Engineer: The target is Excinuclease ABC subunit B, with this sequence: MRIAIAFLLLASPAAAWEFSASPICTLTDTSAAGDITVTYDPAMTEYAVTVTLPEGQWPSDLTFGMAFANDRPLSIQTDRHVISPDGRSITVKDRGFGNVLNGLEFNTRAYAMLGDTTVGFDLTDIGPAITAFRNCPAANLA

The starting design is a 64-residue minibinder: MKKIIELNIYGYSKDEELRRKFAEKVIEIYKEEFPDLKFLSGPKYEKDEKGYFFKATVPVEVEE

A model of the two together, with the target as the first chain:
């Protein structure tokens, strides 16, 4: 009688926020809840956030939003979202993302919401990656 | 020790009803995810002069 419950239940890193400077400034987390990617293209002066579902499709609805909790809560609504042709990804672009970046940096949870669909992300390990992301436009000058 | 903070909800669509519906949905999410938050009142809405932005502020009490 062997119970091979090897407790490999060391917490898998549920949040593995990563930064890449190439080809454009990119801040990414991949999890079972889905993927979130924040980009800044300094040549275009354009920020984007894209949230990709692990399966299924975003519903059609008039209001997309993000909510950030717990330490410095804020939330942001927009109607300028675009859903990808396959329905899995939703993207918002803007010239400024100050509230989005503050929400990500100063909280422990983020949520992306459209209609009845809500996706949650863990932010507890974002610090080094978002610091690198905020500095990335200066690295573009090298 | 208890303190009062403000949940800030920023709405950018030009449809006021959609902004209010969004604020109500956000409050529901916070209540479900953070049951220790004590909501002291409903949202207070402020509108900028250009009409496309509003801020809903909700005072909550948190334990420190």
């Amino acid at each position: 009688m062997r119970i091979a419950i090897a407790f490999l239940l060391l917490a898998s890193p549920a949040a593995a926020w990563e930064f890449s400077a190439s080809p454009i400034c990119t801040l990414t987390d991949t999890s079972a809840a889905g993927d979130i990617t924040v980009t800044y293209d300094p040549a275009m002066t354009e920020y984007a956030v894209t949230v990709t579902l692990p399966e299924g499709q975003w519903p059609s609805d008039l209001t997309f939003g993000m909510a950030f909790a717990n330490d410095r809560p804020l939330s942001i609504q927009t109607d300028r979202h675009v859903i990808s042709p396959d329905g899995r990804s939703i993207t918002v672009k803007d010239r400024g993302f100050g509230n989005v970046l503050n929400g990500l940096e100063f909280n422990t949870r983020a949520y992306a919401m459209l209609g009845d669909t809500t996706v949650g992300f863990d932010l507890t390990d974002i610090g080094p990656a978002i610091t690198a992301f905020r500095n990335c436009p200066a690295a573009n000058l090298a | 020790m208890k303190k009062i903070i403000e949940l800030n909800i920023y709405g950018y669509s030009k449809d006021e009803e959609l902004r209010r519906k969004f604020a109500e949905k956000v409050i529901e999410i916070y209540k479900e995810e953070f049951p220790d938050l004590k909501f002291l009142s409903g949202p207070k809405y402020e509108k900028d002069e250009k009409g496309y932005f509003f801020k809903a502020t909700v005072p909550v009490e948190v334990e420190e």

How does it sit on the target?

Analyst: Every structure and outcome here reflects a computed picture of the interface rather than a measurement. The binder's first strand pairs with a target strand, with binder Asn8, Tyr10 and Tyr12 making backbone hydrogen bonds to target Ser75 and Gln77. Binder Ile5 and Leu7 rest against target Pro73.

The binder's first helix lies across the neighbouring sheet. Its Phe22 covers target Gly65, Ser75, Ile76, Gln77 and Met113, while its Ile29 meets target Tyr111 and Met113. Binder Lys25, Tyr30 and Glu33 add hydrogen bonds. This design is the baseline until a variant improves on it.

Engineer: What does S13R+F22I do?

Analyst: It gives a predicted loss. Binder Ser13 only grazes target Gln77 and Asp79, whereas Phe22 spans a broad patch that isoleucine may cover poorly. The variant cannot be placed reliably, though, and either mutation could be responsible.

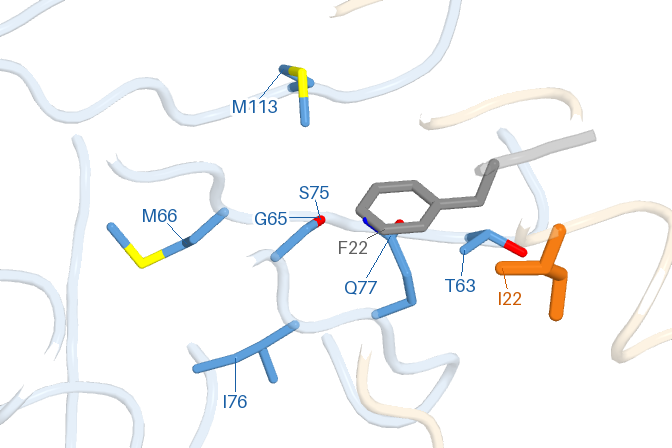
F22I is shown near target Gly65, Gln77 and Met113, with the old side chain gray, the new one orange and target residues blue. Only one of the repeated predictions is pictured each time, with dashes for its possible hydrogen bonds; only those that persist from model to model count as bonds in the text.

Engineer: And Y30D+F34A?

Analyst: A loss is predicted. In the baseline, binder Tyr30 hydrogen-bonds to the backbone of target Phe68 and Leu74, and binder Phe34 lies against target Ala69 and Asn70. The new pose is uncertain, but removing both rings and adding a charge plausibly disrupts that packing.

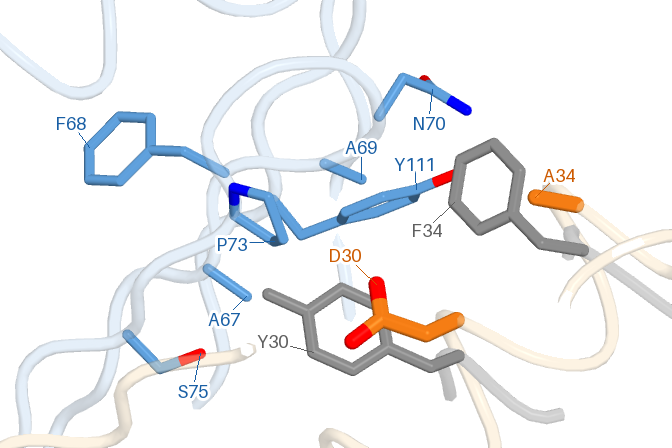
Y30D+F34A is shown with target Phe68, Ala69 and Asn70.

Engineer: How does E6L+R19L fare?

Analyst: It is a predicted loss. Binder Glu6 and Arg19 only brush target Pro73 and Gln77, respectively, and the variant has no dependable placement. The contacts do not explain this result.

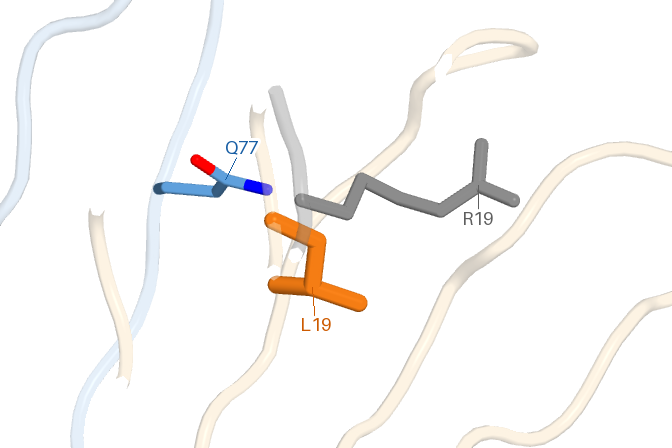
R19L is shown beside target Gln77.

Engineer: What about F22P+E33Q?

Analyst: The pair brings a predicted loss, with no settled pose. Proline removes the broad ring of binder Phe22 and may distort the helix, while glutamine could alter binder Glu33's hydrogen bond to target Tyr111. Their effects cannot be separated.

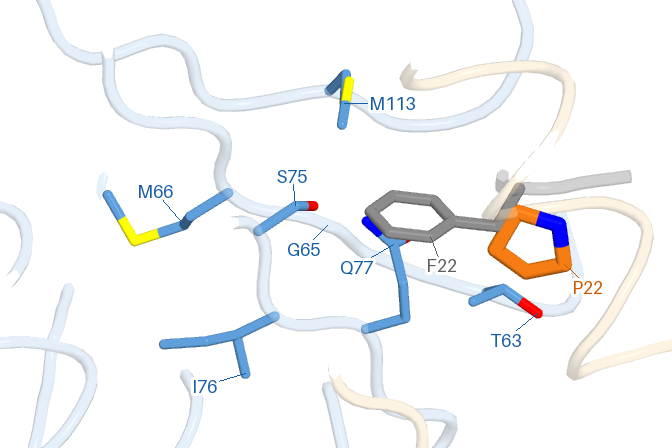
F22P is shown with target Gly65, Ser75, Gln77 and Met113.

Engineer: What happens with I29T?

Analyst: The prediction is essentially unchanged. Threonine, branched like isoleucine but smaller and more polar, still reaches target Tyr111 and Met113. Binder Tyr30 loses its hydrogen bond to the backbone of target Leu74 at no evident cost. The baseline keeps Ile29.

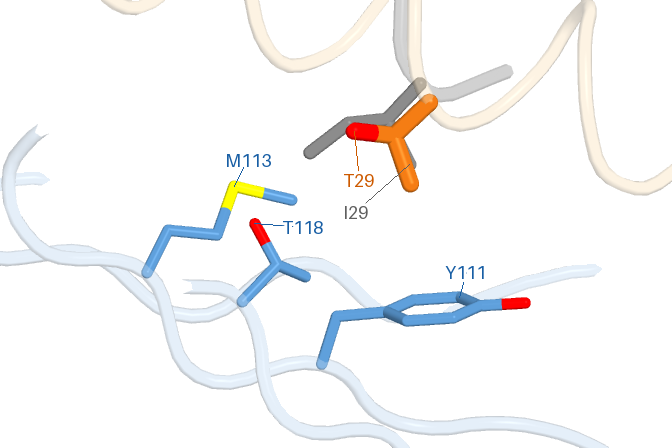
I29T is shown with target Tyr111, Met113 and Thr118.

Engineer: And Y10I, on the pairing strand?

Analyst: It comes out about level and is not adopted. Isoleucine preserves the contact with target Leu74 and the backbone bonds to target Ser75 and Gln77. A hydrophobic residue well suited to strands appears sufficient in this setting.

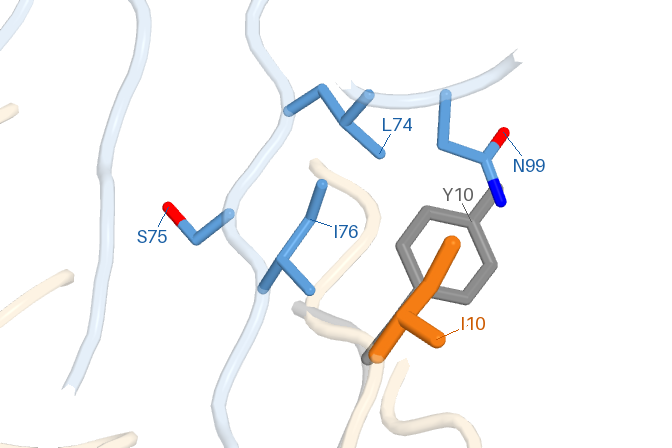
Y10I is shown with target Leu74, Ser75, Ile76 and Asn99.

Engineer: How does S13K+E33Q compare?

Analyst: It shows a predicted loss. Binder Ser13 starts near target Gln77 and Asp79, and binder Glu33 bonds to target Tyr111. E33Q now appears in two losing pairs, which may mean the carboxylate matters, but it is never isolated and neither pose is trustworthy.

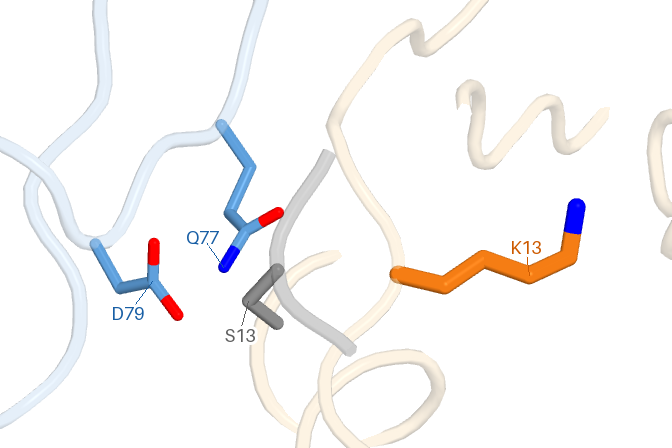
S13K is shown near target Gln77 and Asp79, with the variant laid onto the earlier design's pose.

Engineer: What comes of K25L+V26Q?

Analyst: A predicted loss, and the binder's position becomes unclear. Binder Lys25 touches target Met113 and bonds to the backbone of target Gly115, a bond leucine's side chain cannot make. Binder Val26 sits against target Ser75, where glutamine may be too long. Either could contribute.

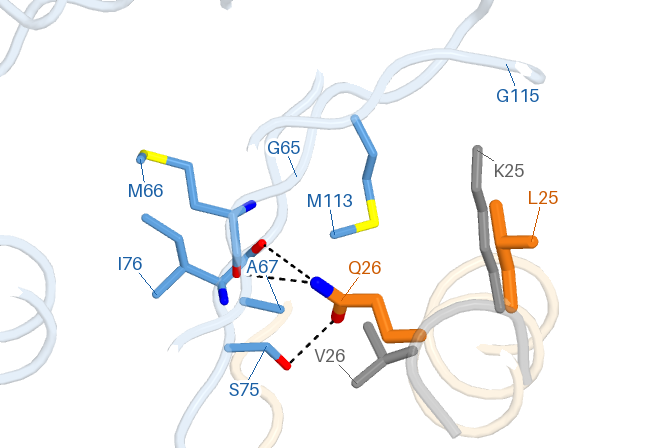
K25L+V26Q is shown with target Ser75, Met113 and Gly115.

Engineer: And L18K+I29A?

Analyst: This is a predicted loss too. Binder Leu18 meets target Leu62, and binder Ile29 meets target Tyr111 and Met113. Charging one site and trimming the other probably weakens hydrophobic packing, although there is no reliable pose to check.

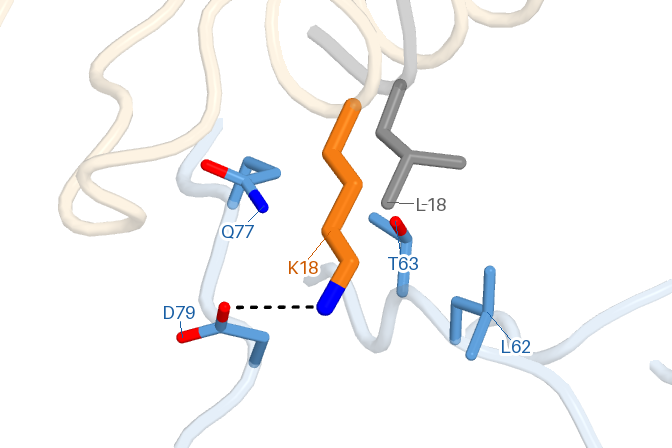
L18K is shown with target Leu62, Thr63, Gln77 and Asp79.

Engineer: What does L7F change?

Analyst: Little, as the predicted outcome is about the same. Phenylalanine rests on target Pro73 just as leucine does. Binder Tyr30 and Phe34 pick up contacts with target Ala67 and Arg109, respectively, but the starting design remains the baseline.

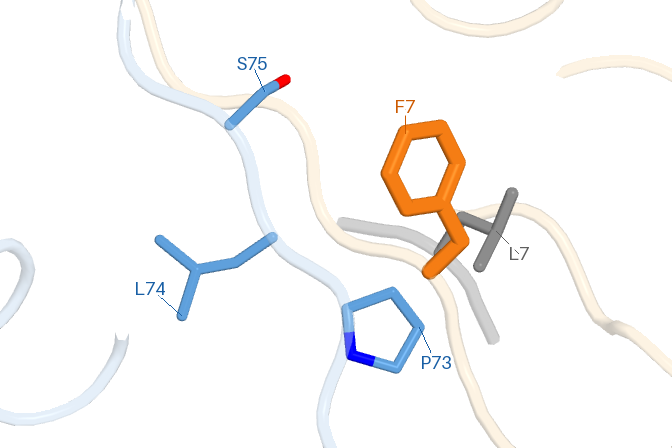
L7F is shown with target Pro73, Leu74 and Ser75.

Engineer: How about I29L?

Analyst: That yields a large predicted gain and becomes the baseline. Leucine touches the same target residues, Tyr111 and Met113. Elsewhere, binder Tyr10 gains contact with target Asn99, and binder Phe22 leaves target Met113. Leucine branches farther from the backbone than isoleucine or threonine and generally suits helices better, so it may seat this helix more comfortably. The contacts alone do not account for the size of the gain.

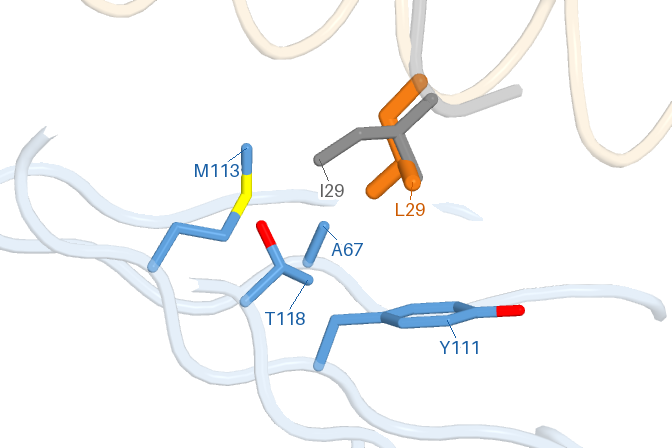
I29L is shown with target Ala67, Tyr111 and Met113.

Engineer: What does L18A+R19F do on that baseline?

Analyst: The prediction holds steady, so the pair is not kept. Binder Ala18 gives up contact with target Leu62 but makes a backbone hydrogen bond to target Gln77, and binder Phe19 lies against that same glutamine. Binder Tyr12 and Ser13 each lose a backbone bond to it, so the changes may cancel.

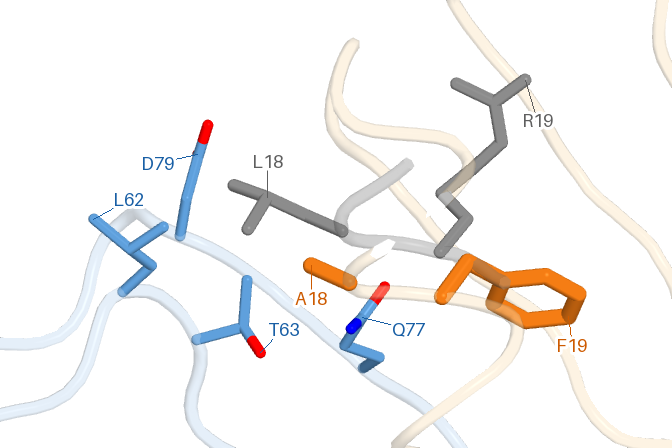
L18A+R19F is shown with target Leu62 and Gln77.

Engineer: And L29I+F34N?

Analyst: The result is a large predicted loss. Binder Ile29 still meets target Tyr111 and Met113, while binder Asn34 trades the ring's packing for a hydrogen bond to target Asn70. Binder Tyr10 also loses target Asn99. Given the effect of I29L alone, its reversal is the likelier cause.

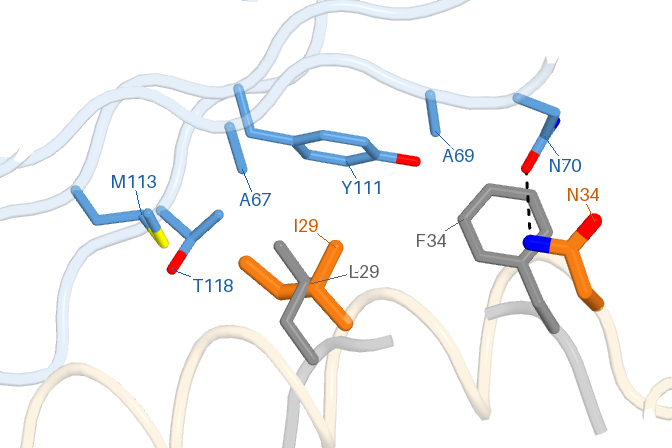
L29I+F34N is shown with target Ala69, Asn70, Tyr111 and Met113.

Engineer: Where does I9L+E33D land?

Analyst: At a predicted loss. Binder residue 9 only skims target Ser75 in either form. Binder Asp33 keeps the hydrogen bond to target Tyr111 but no longer lies against it. Glutamate's extra carbon may supply useful packing, though I9L could share the blame.

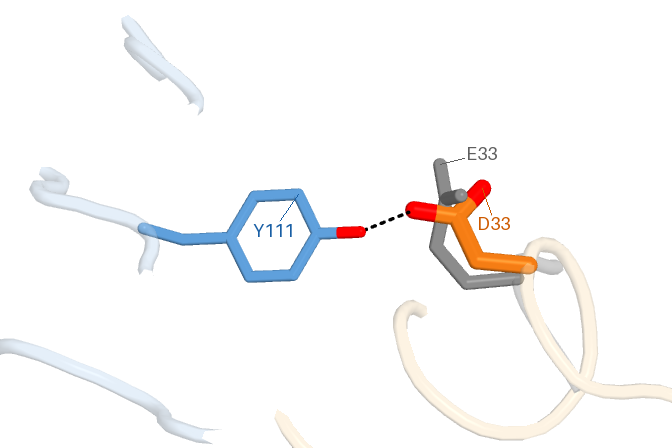
E33D is shown beside target Tyr111.

Engineer: What about E6D+Y30F?

Analyst: The prediction is a loss. Binder residue 6 remains at the fringe of target Pro73. At binder position 30, the ring's contacts shift from target Pro73 to Ala67 and Ala69, and the hydrogen bond to the backbone of target Phe68 disappears. The missing hydroxyl is a possible cause, but it is not isolated.

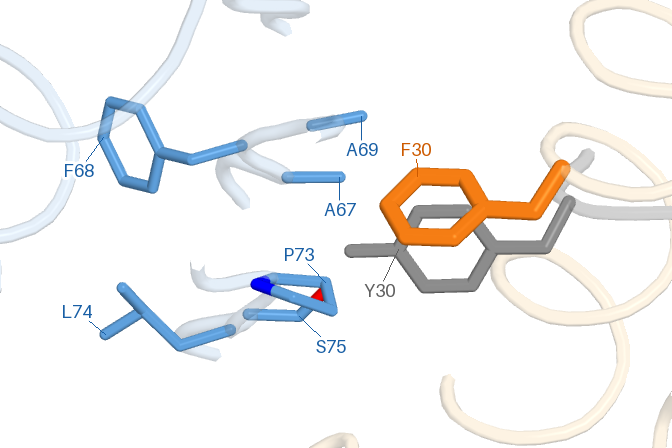
Y30F is shown with target Ala67, Phe68, Ala69 and Pro73.

Engineer: How does Y10T do?

Analyst: It produces a large predicted loss. Binder Tyr10 reaches target Leu74, Ile76 and Asn99. Threonine keeps the backbone pairing and adds a bond to target Ser75, yet loses all that packing. Binder Tyr12 and Ser13 also each lose a backbone bond to target Gln77. Since isoleucine is tolerated in the starting design, hydrophobic bulk may matter more than the ring itself.

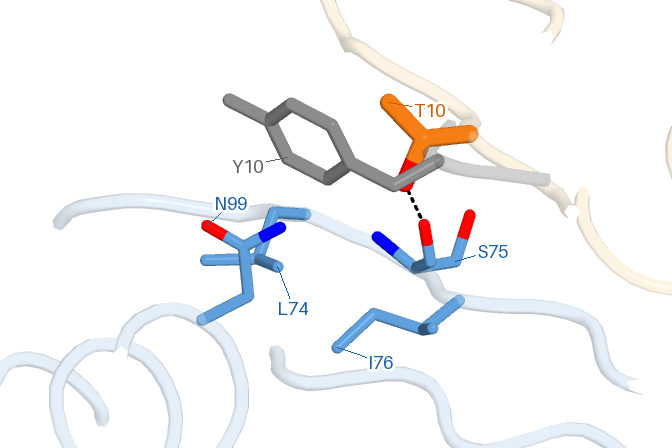
Y10T is shown with target Leu74, Ile76 and Asn99.

Engineer: And I9G+F34N?

Analyst: A predicted gain, and both mutations join the baseline. Binder Gly9, like isoleucine, hardly meets target Ser75. Binder Asn34 gives up the contacts with target Ala69 and Asn70 and finds no steady partner. Binder Val26 gains target Ala67, while binder Phe22 exchanges target Ser75 and Ile76 for Met113. The helix may settle differently, but the contacts at the mutated sites do not explain the gain.

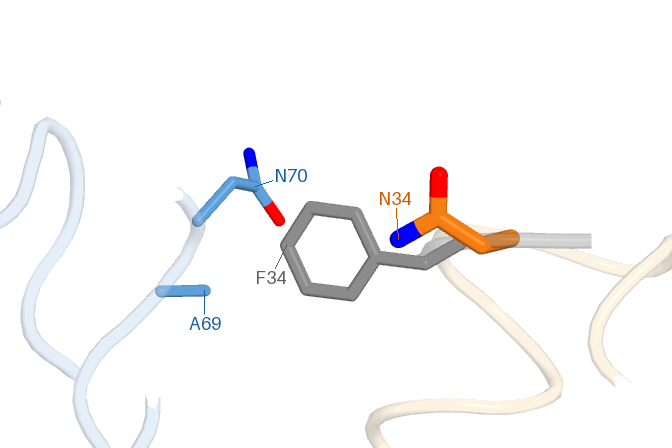
F34N is shown with target Ala69 and Asn70.

Engineer: What happens with Y10K+Y12N?

Analyst: A large loss is predicted. The two binder tyrosines cover target Leu74, Asn99 and Ile76 while pairing with the target strand. Binder Lys10 retains only a backbone bond to target Ser75, and binder Asn12 scarcely reaches target Gln77 and Thr78. Binder Ser13 loses its hydrogen bonds as well. The rings' packing probably helps hold this stretch in place.

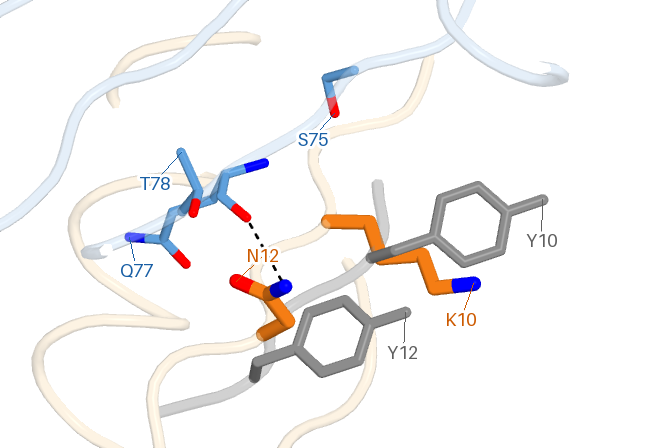
Y10K+Y12N is shown near target Ser75, Gln77 and Thr78, with the old binder laid onto the new pose.

Engineer: How does R19F+L37A fare?

Analyst: It gives a predicted gain and is carried forward. Binder Phe19 lies against target Gln77, which arginine only brushes, and binder residue 37 has no steady target contact either way. Binder Ile5 gains target Pro73 and binder Asn34 bonds to target Asn70, while binder Tyr30 loses its bond to target Phe68. A ring may suit glutamine's flat amide, but R19F is neutral alongside L18A, so it cannot take sole credit.

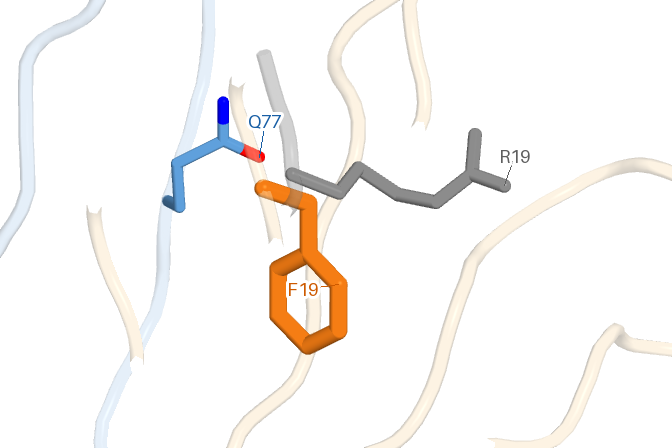
R19F is shown beside target Gln77.

Engineer: Which design is best overall?

Analyst: The one carrying I9G+R19F+I29L+F34N+L37A, a large predicted gain over the start with a confidently modelled interface: MKKIIELNGYGYSKDEELFRKFAEKVIELYKEENPDAKFLSGPKYEKDEKGYFFKATVPVEVEE

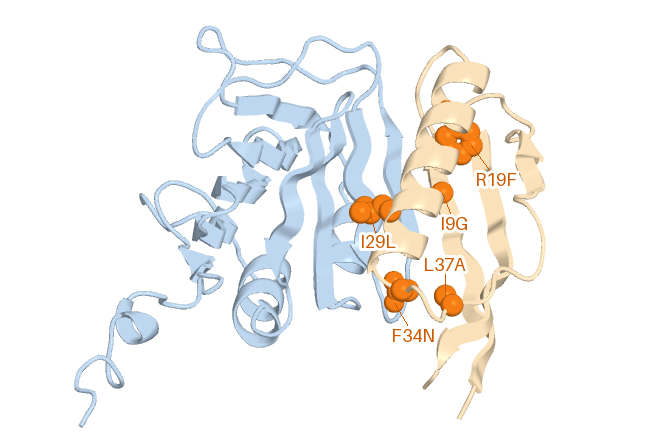
The whole final complex is shown with the target pale blue, the binder pale orange and side chains that differ from the start as orange spheres.

Engineer: What does this target want from a binder?

Analyst: The predictions favor a strand that pairs with target Ser75 and Gln77 through binder positions 8, 10 and 12, with bulky, largely hydrophobic side chains at 10 and probably 12. On the binder's helix, the clearest preference is Leu29 against target Tyr111 and Met113. Paired mutations give more tentative support to binder Phe22 over target Gly65, binder Phe19 at target Gln77, binder Glu33 at target Tyr111, and to keeping binder Lys25, Val26 and Tyr30. Binder positions 9, 34 and 37 do not appear to need large hydrophobic residues.

The predictions disfavor small polar or charged residues at binder position 10, isoleucine in place of Leu29, and variants that strip the rings from positions 22 or 30. Extra contacts alone are a poor guide, since side-chain shape can matter even when the partners stay the same.